A lone histidine sits on one of the strands at this site on a DcrB-related protein from a Polyangiaceae bacterium, in a surface that mixes greasy and charged side chains. The binder is a 77-residue miniprotein. Every structure and outcome here is a model's prediction, plausible but untested by experiment.

Target sequence: MSTYYLNEAVIDLPERPFVDKTIHGLESKLPGDKTLGVLVHRRPVEGERSLHALVAENVALNQKRLMAFKVLDEAEGSVGGVPGILLRTSWHNERATYYQLQAHVVFDGKVMIFAVSGPIEEQAACDETFQSILQTITWRTE

Starting binder: GEVKVSEAKLNDLVEVRFEFQENEVIYIGKVVKLQEWSGKKYFLLNVSYMKYKGKEREVDDKFLLGEDDPAEVFKLN

Backbone model:
Amino acid sequence: MSTYYLNEAVIDLPERPFVDKTIHGLESKLPGDKTLGVLVHRRPVEGERSLHALVAENVALNQKRLMAFKVLDEAEGSVGGVPGILLRTSWHNERATYYQLQAHVVFDGKVMIFAVSGPIEEQAACDETFQSILQTITWRTE
Amino acid sequence: GEVKVSEAKLNDLVEVRFEFQENEVIYIGKVVKLQEWSGKKYFLLNVSYMKYKGKEREVDDKFLLGEDDPAEVFKLN
């Protein structure tokens, strides 16, 4: 039996090679039936590719898939004391222009990605939420 | 006539032409905000018209265009 922890419960699983594919998703209502979203997801780091290379690959993919995708700003920054890459992006989906802030960081052998998104006209709310995440993030060591 | 993103002003009515997945996209809208990130100029349109893959639609959307985006911008009367 191996123990798996959720926010609400602890469960035991048979001994099998389970892969944790959890994505944390939060939504908040904005004026005019709009939504501000927070996503936190992860994937394992395999091979010897740098964080910069992994981010560049993701940007190139999005440039092919998303209409009018652009990186408005890119910077190196600290994510809970760990060096990371911060992106400001936008794209269009025939109904609206979306705005998304992303922090990419390698922690505990995983690429962790913290993303805040909303309609472009709600840039201020997205920025505020993203800064709150960056200012308060504390990595768990246990 | 054709203008650069950096030359557009608030309330200009513009036609924007660009390409997505080898198809032309045409937007017509009014410049409602001028912005700058990393020293590069952008404008935000309120888009009222879109043409894509041969279909024309009236829309009510926001569209952000930067000076380095591969697009043509035409100021309308």
């Amino acid at each position: 039996m191996s123990t798996y922890y959720l926010n609400e419960a602890v469960i035991d699983l048979p001994e099998r090679p389970f892969v944790d594919k959890t994505i944390h998703g939060l939504e908040s209502k904005l004026p005019g039936d709009k939504t501000l979203g927070v996503l936190v997801h992860r994937r394992p780091v395999e091979g010897e590719r740098s964080l910069h290379a992994l981010v560049a690959e993701n940007v190139a993919l999005n440039q092919k898939r998303l209409m009018a995708f652009k990186v408005l700003d890119e910077a190196e920054g600290s994510v809970g004391g760990v060096p990371g890459i911060l992106l400001r992006t936008s794209w269009h989906n025939e109904r609206a222009t979306y705005y998304q802030l992303q922090a990419h960081v390698v922690f505990d052998g995983k690429v962790m990605i913290f993303a805040v998104s909303g309609p472009i006209e709600e840039q201020a709310a997205c920025d505020e939420t993203f800064q709150s995440i960056l200012q308060t993030i504390t990595w768990r060591t246990e | 006539g054709e203008v650069k993103v950096s030359e557009a002003k608030l309330n200009d009515l513009v036609e924007v032409r660009f390409e997505f997945q080898e198809n032309e996209v045409i937007y017509i809208g009014k410049v409602v905000k001028l912005q700058e990130w990393s020293g590069k100029k952008y404008f935000l349109l309120n888009v009222s018209y879109m043409k894509y893959k041969g279909k024309e639609r009236e829309v009510d959307d926001k569209f952000l265009l930067g000076e380095d985006d591969p697009a043509e911008v035409f100021k309308l009367n």

That histidine is the target's H92, which meets the binder's Y27 and F63. The binder's fifth strand, including residues 61 to 64, makes backbone hydrogen bonds to the target, while its second and third strands contribute aromatic rings. Substitutions always refer to the binder, and each mutant is built on and compared with the current lead, initially the starting design.

## Mutant 1

What do Y27R, D61L and D69N do together? They are predicted to be very harmful, and the model finds no reliable placement for the binder. Originally, Y27 hydrogen-bonds to the target's H92, D61 rests against its R95, and D69 forms a salt bridge with its K70. Removing two acids and adding an arginine may suit this basic patch poorly.

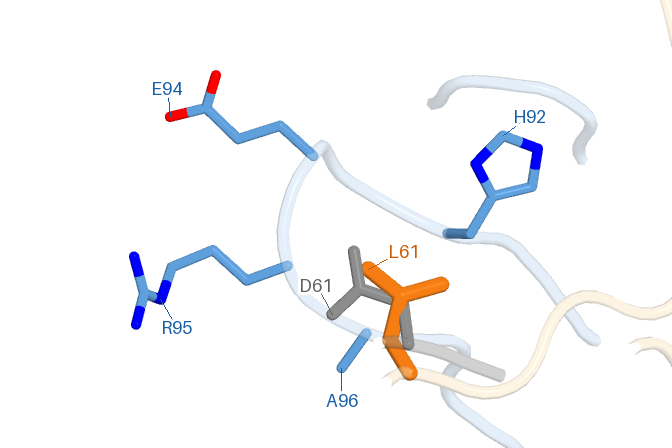
D61L near the target's H92, E94 and R95, with the old side chain gray, the new one orange and target residues blue. The close-ups each come from a single predicted structure, whose polar contacts are dashed; the text goes by what most predictions agree on, which may be fewer bonds.

## Mutant 2

How do L44F and L64W fare? The mutant scores far below the current lead, with no dependable bound structure. L44 touches the target's I120, while L64 lies against its L72 and bonds to its K70 through the backbone. Two large rings may crowd the space these leucines fill.

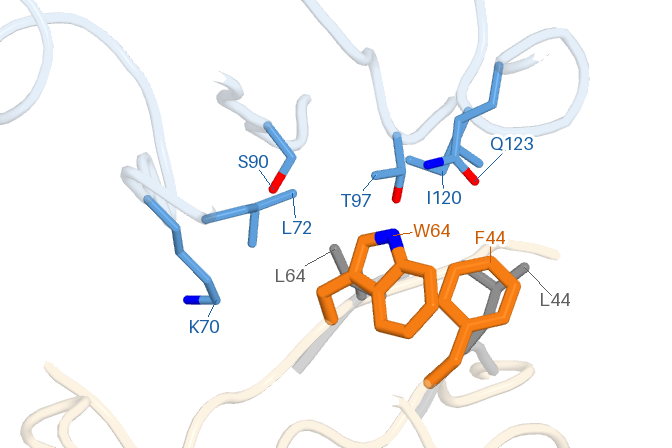
L64W and L44F beside the target's K70, L72 and I120.

## Mutant 3

What follows from W37Y, D61N and K62L? This is a better predicted binder, and it becomes the current lead. Y37 keeps tryptophan's contacts with the target's L72 and R88 and adds a hydrogen bond to its Q123. N61 gains a bond to the target's E94 backbone. L62 loses a backbone bond to the target's H92 but still meets T97 and I120, and now E121. No single substitution can claim the gain.

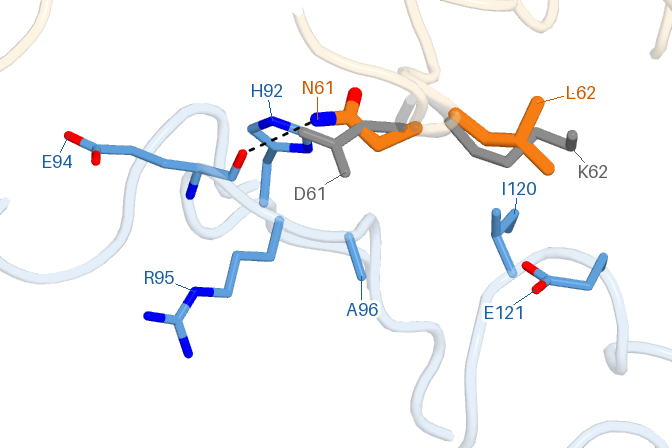
K62L and D61N near the target's E94, R95, I120 and E121.

## Mutant 4

What happens with Y37D, N61A and L64P? The mutant is predicted to bind far more weakly, and its position is uncertain. The side chains that bonded to the target's Q123 and E94 are gone. Proline also lacks a backbone NH, so it may disrupt the strand where L64 meets the target's K70.

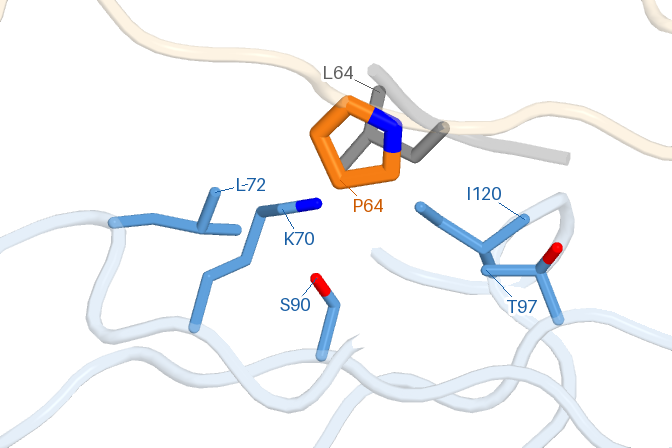
L64P beside the target's K70, L72 and T97.

## Mutant 5

How does the combination Y27S, Y37H and M50N compare? It scores below the current lead. S27 and N50 no longer hold the target's H92 and E94, probably because they are too short. H37 still touches the target's L72 and bonds to its R88, but both it and the binder's Q35 lose their bonds to the target's Q123.

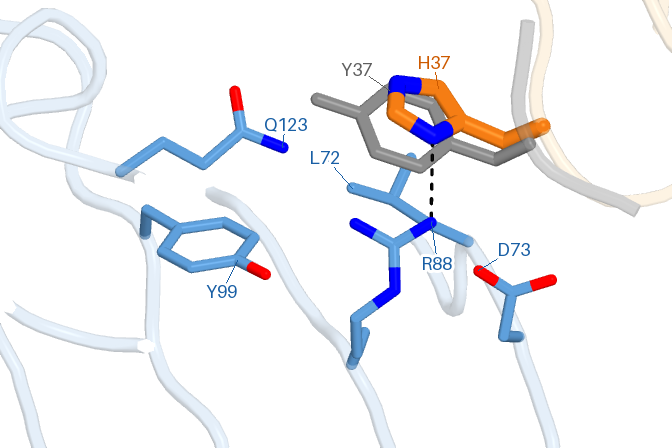
Y37H among the target's L72, R88 and Q123.

## Mutant 6

What is the effect of S38A with E72L? The pair is predicted to be helpful and is carried forward. In a binder loop, A38 rests against the target's D73, where serine made a hydrogen bond. The binder's residue 72, on its sixth strand, makes no lasting target contact in either form. The contacts do not explain the gain.

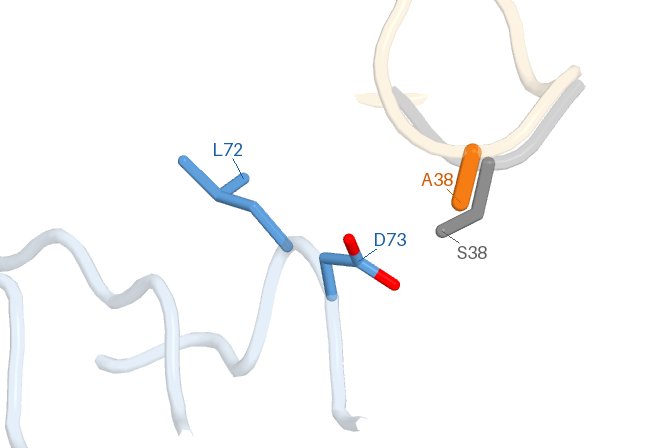
S38A next to the target's L72 and D73.

## Mutant 7

What does F63Y do on its own? It makes a much poorer predicted binder. Both rings lie against the target's A68 and H92, so the contacts offer no explanation. Perhaps the added hydroxyl is crowded, or buried without a partner.

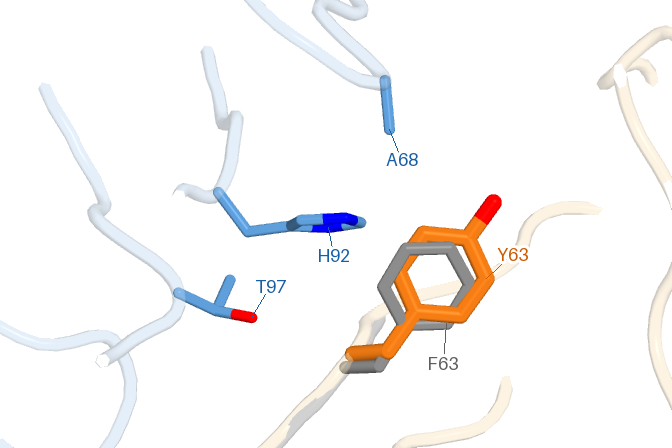
F63Y beside the target's A68, H92 and T97.

## Mutant 8

And Y37I alone? This mutant is predicted to bind more weakly. Isoleucine keeps the contact with the target's L72 but loses R88 and the hydrogen bond to Q123. A short, branched side chain apparently cannot span all three.

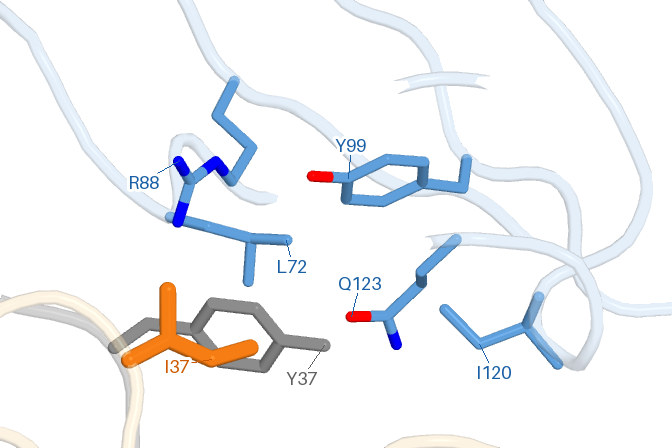
Y37I near the target's L72, R88 and Q123.

## Mutant 9

What comes of Y27F? It scores far above the current lead and takes its place. The ring stays against the target's H92 but gives up its hydrogen bond, and the binder's N61 switches from the target's E94 backbone to H92. The hydroxyl may have been occupying a partner better served by the asparagine.

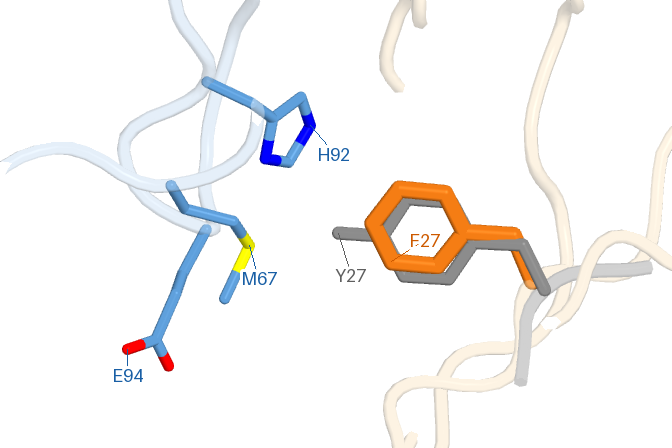
Y27F with the target's M67, H92 and E94.

## Mutant 10

How do L62Q and L64Y change things? They are predicted to be very harmful, leaving no trustworthy complex. The leucines lay against the target's I120 and L72, beside the backbone bonds to its T97 and K70. A polar amide and a bulky ring may fit these greasy spots badly.

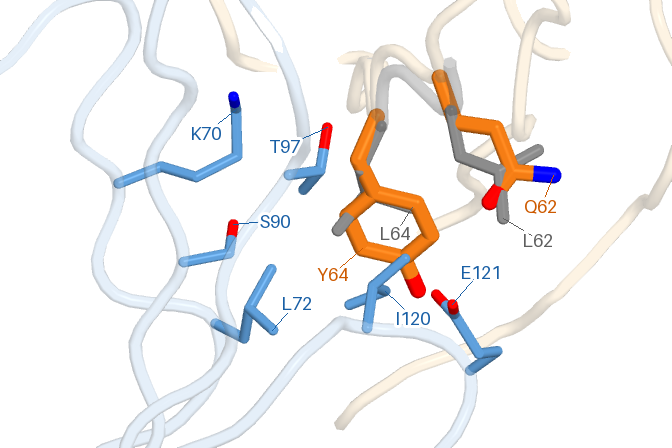
L62Q and L64Y near the target's K70, L72, T97 and I120.

## Mutant 11

What about M50R with F63L? Together they are predicted to be harmless, with no clear gain, so the current lead stays. R50 forms a salt bridge with the target's E94 but leaves M67, and L63 keeps the target's H92 but loses A68. Nearby, the binder's F27 picks up the target's M67, and N61 returns from H92 to the E94 backbone. Gains and losses may cancel.

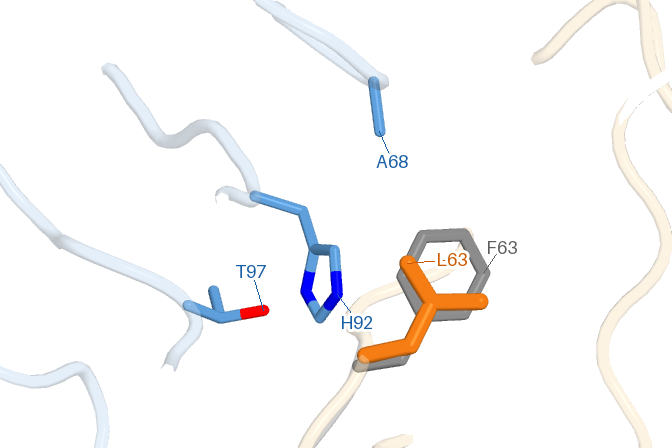
F63L beside the target's A68, H92 and T97.

## Mutant 12

Where do V25P and L62M leave the design? Far below the current lead is where it scores, without a credible docked position. V25 only grazes the target's M67, but proline could distort the binder's second strand. Methionine also replaces the leucine against the target's I120 and E121, and the two effects cannot be separated.

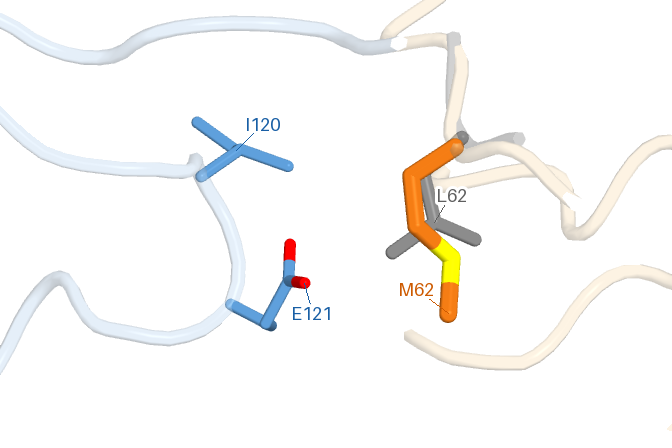
L62M beside the target's I120 and E121.

## Mutant 13

What does Y37S do by itself? The result is a poorer predicted binder. Serine bonds to the backbone of the target's L72, and the binder's R57 gains a bond to the target's E94 backbone. These evidently do not repay the loss of a ring covering the target's L72, R88 and Q123.

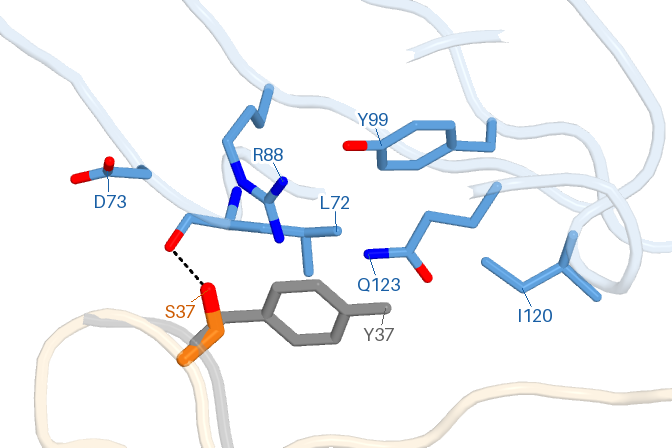
Y37S near the target's L72, R88 and Q123.

## Mutant 14

How does a mutant with Y37F, Y42A and Y52F perform? Weaker binding is predicted. F37 keeps tyrosine's packing but cannot bond to the target's Q123, which the binder's Q35 takes up. F52 still touches the target's M67 and E94. A42 loses the target's K70 and L72 altogether, making it a likely, though unisolated, cause.

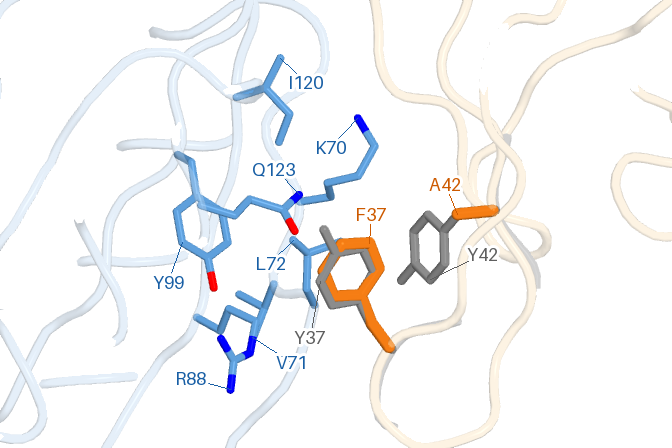
Y37F and Y42A near the target's K70, L72, R88 and Q123.

## Mutant 15

What results from Y37W plus L64R? The mutant scores far below the current lead, and the model cannot dock it with confidence. Tryptophan lay against the target's L72 and R88 in the starting design, so suspicion falls on arginine, which puts a positive charge near the target's greasy L72 and basic K70.

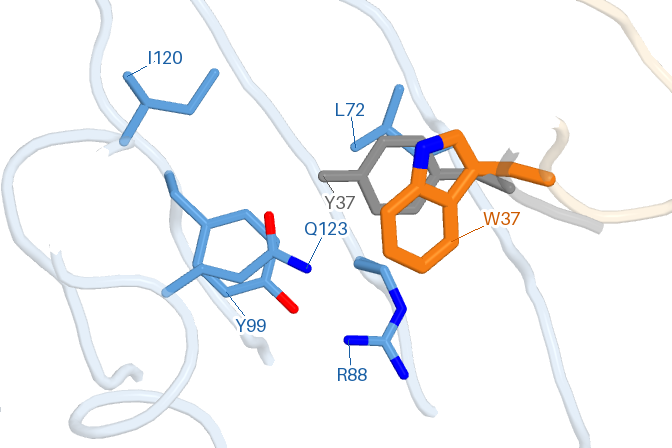
Y37W among the target's L72, R88 and Q123.

## Mutant 16

What is the outcome of F18L, F27L and Y42Q? The trio is predicted to be very harmful, and no convincing complex emerges. It removes the rings that covered the target's M67, H92, K70 and L72. The smaller replacements probably cover these poorly, though their separate costs are unknown.

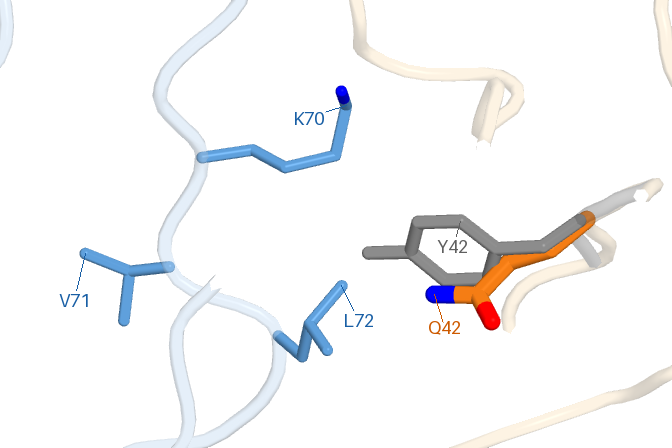
Y42Q beside the target's K70, V71 and L72.

## Mutant 17

How do L62K and L64M compare with the two leucines? This mutant is predicted to bind more weakly. The backbone bonds to the target's T97 and K70 persist, as does the packing, and M64 even reaches the target's I120. The contacts do not account for the drop, though longer, more flexible side chains may cost more to hold still.

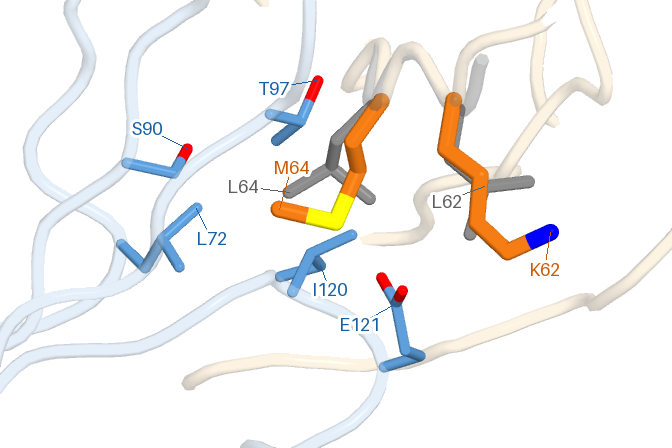
L62K and L64M near the target's L72, T97, I120 and E121.

## Mutant 18

What happens when N61W joins L64S? They give a much poorer predicted binder. W61 spreads over the target's H92, E94 and R95 and bonds to the backbone there, but loses asparagine's bond to H92. S64 keeps its backbone bond to the target's K70 yet leaves L72. The binder's A38, M50 and Y52 also lose contacts, suggesting that the interface shifts.

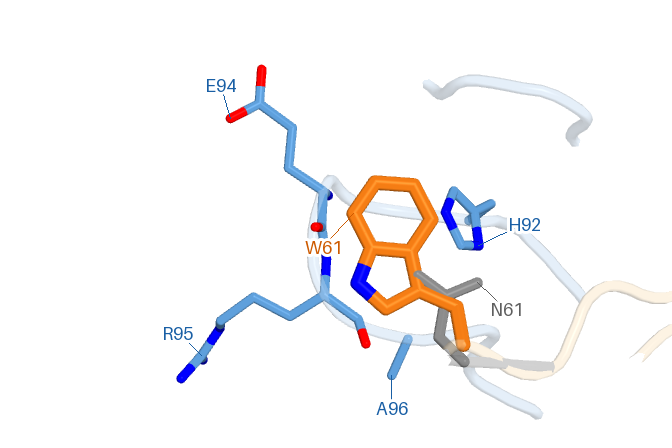
N61W among the target's H92, E94 and R95.

## Mutant 19

What do Y42F and L64I bring? The pair scores below the current lead. F42 keeps the target's L72 but loses K70, while I64 keeps its backbone bond to K70 but loses L72. The binder's A38 also leaves the target's D73, although R57 gains a bond to the target's E94 backbone. Even these close substitutes seem to loosen the packing.

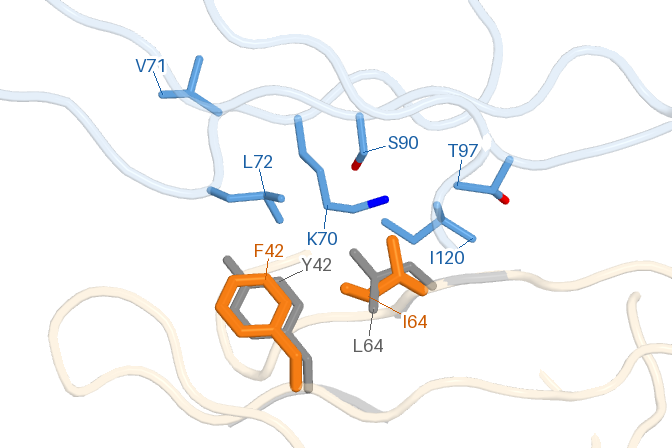
L64I and Y42F near the target's K70, V71 and L72.

## What the target wants

The best design is mutant 9, which carries Y27F, W37Y, S38A, D61N, K62L and E72L. It is predicted to bind far more tightly than the start, with a confidently modelled interface.

Final binder: GEVKVSEAKLNDLVEVRFEFQENEVIFIGKVVKLQEYAGKKYFLLNVSYMKYKGKEREVDNLFLLGEDDPALVFKLN

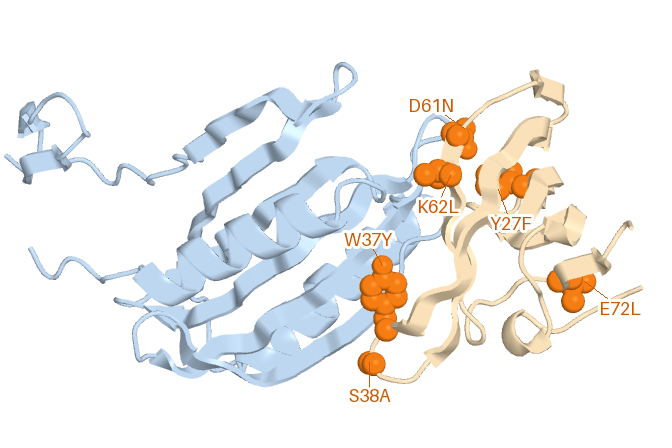
The final complex, with the target pale blue, the binder pale orange and side chains that differ from the start as orange spheres.

The predictions favor a binder strand that makes backbone bonds to the target's T97 and K70, with leucines at 62 and 64 against the target's I120 and L72. Every mutant that replaces L64 scores lower, although each carries other substitutions too. Around the target's H92, they favor phenylalanines at binder positions 27 and 63, with N61 supplying the hydrogen bond. Binder position 37 does best as tyrosine, which spans the target's L72 and R88 and bonds to its Q123.

The favored design also keeps the binder's F18, F20 and Y52 on the target's M67 and Y42 on its K70 and L72. Salt bridges join the binder's D69 to the target's K70 and the binder's R57 to the target's E94. The clearest things to avoid are tyrosine at 27 or 63 and a short side chain at 37. Combined substitutions also argue against strand prolines, stripping away aromatic rings, and bulky or polar residues at 64.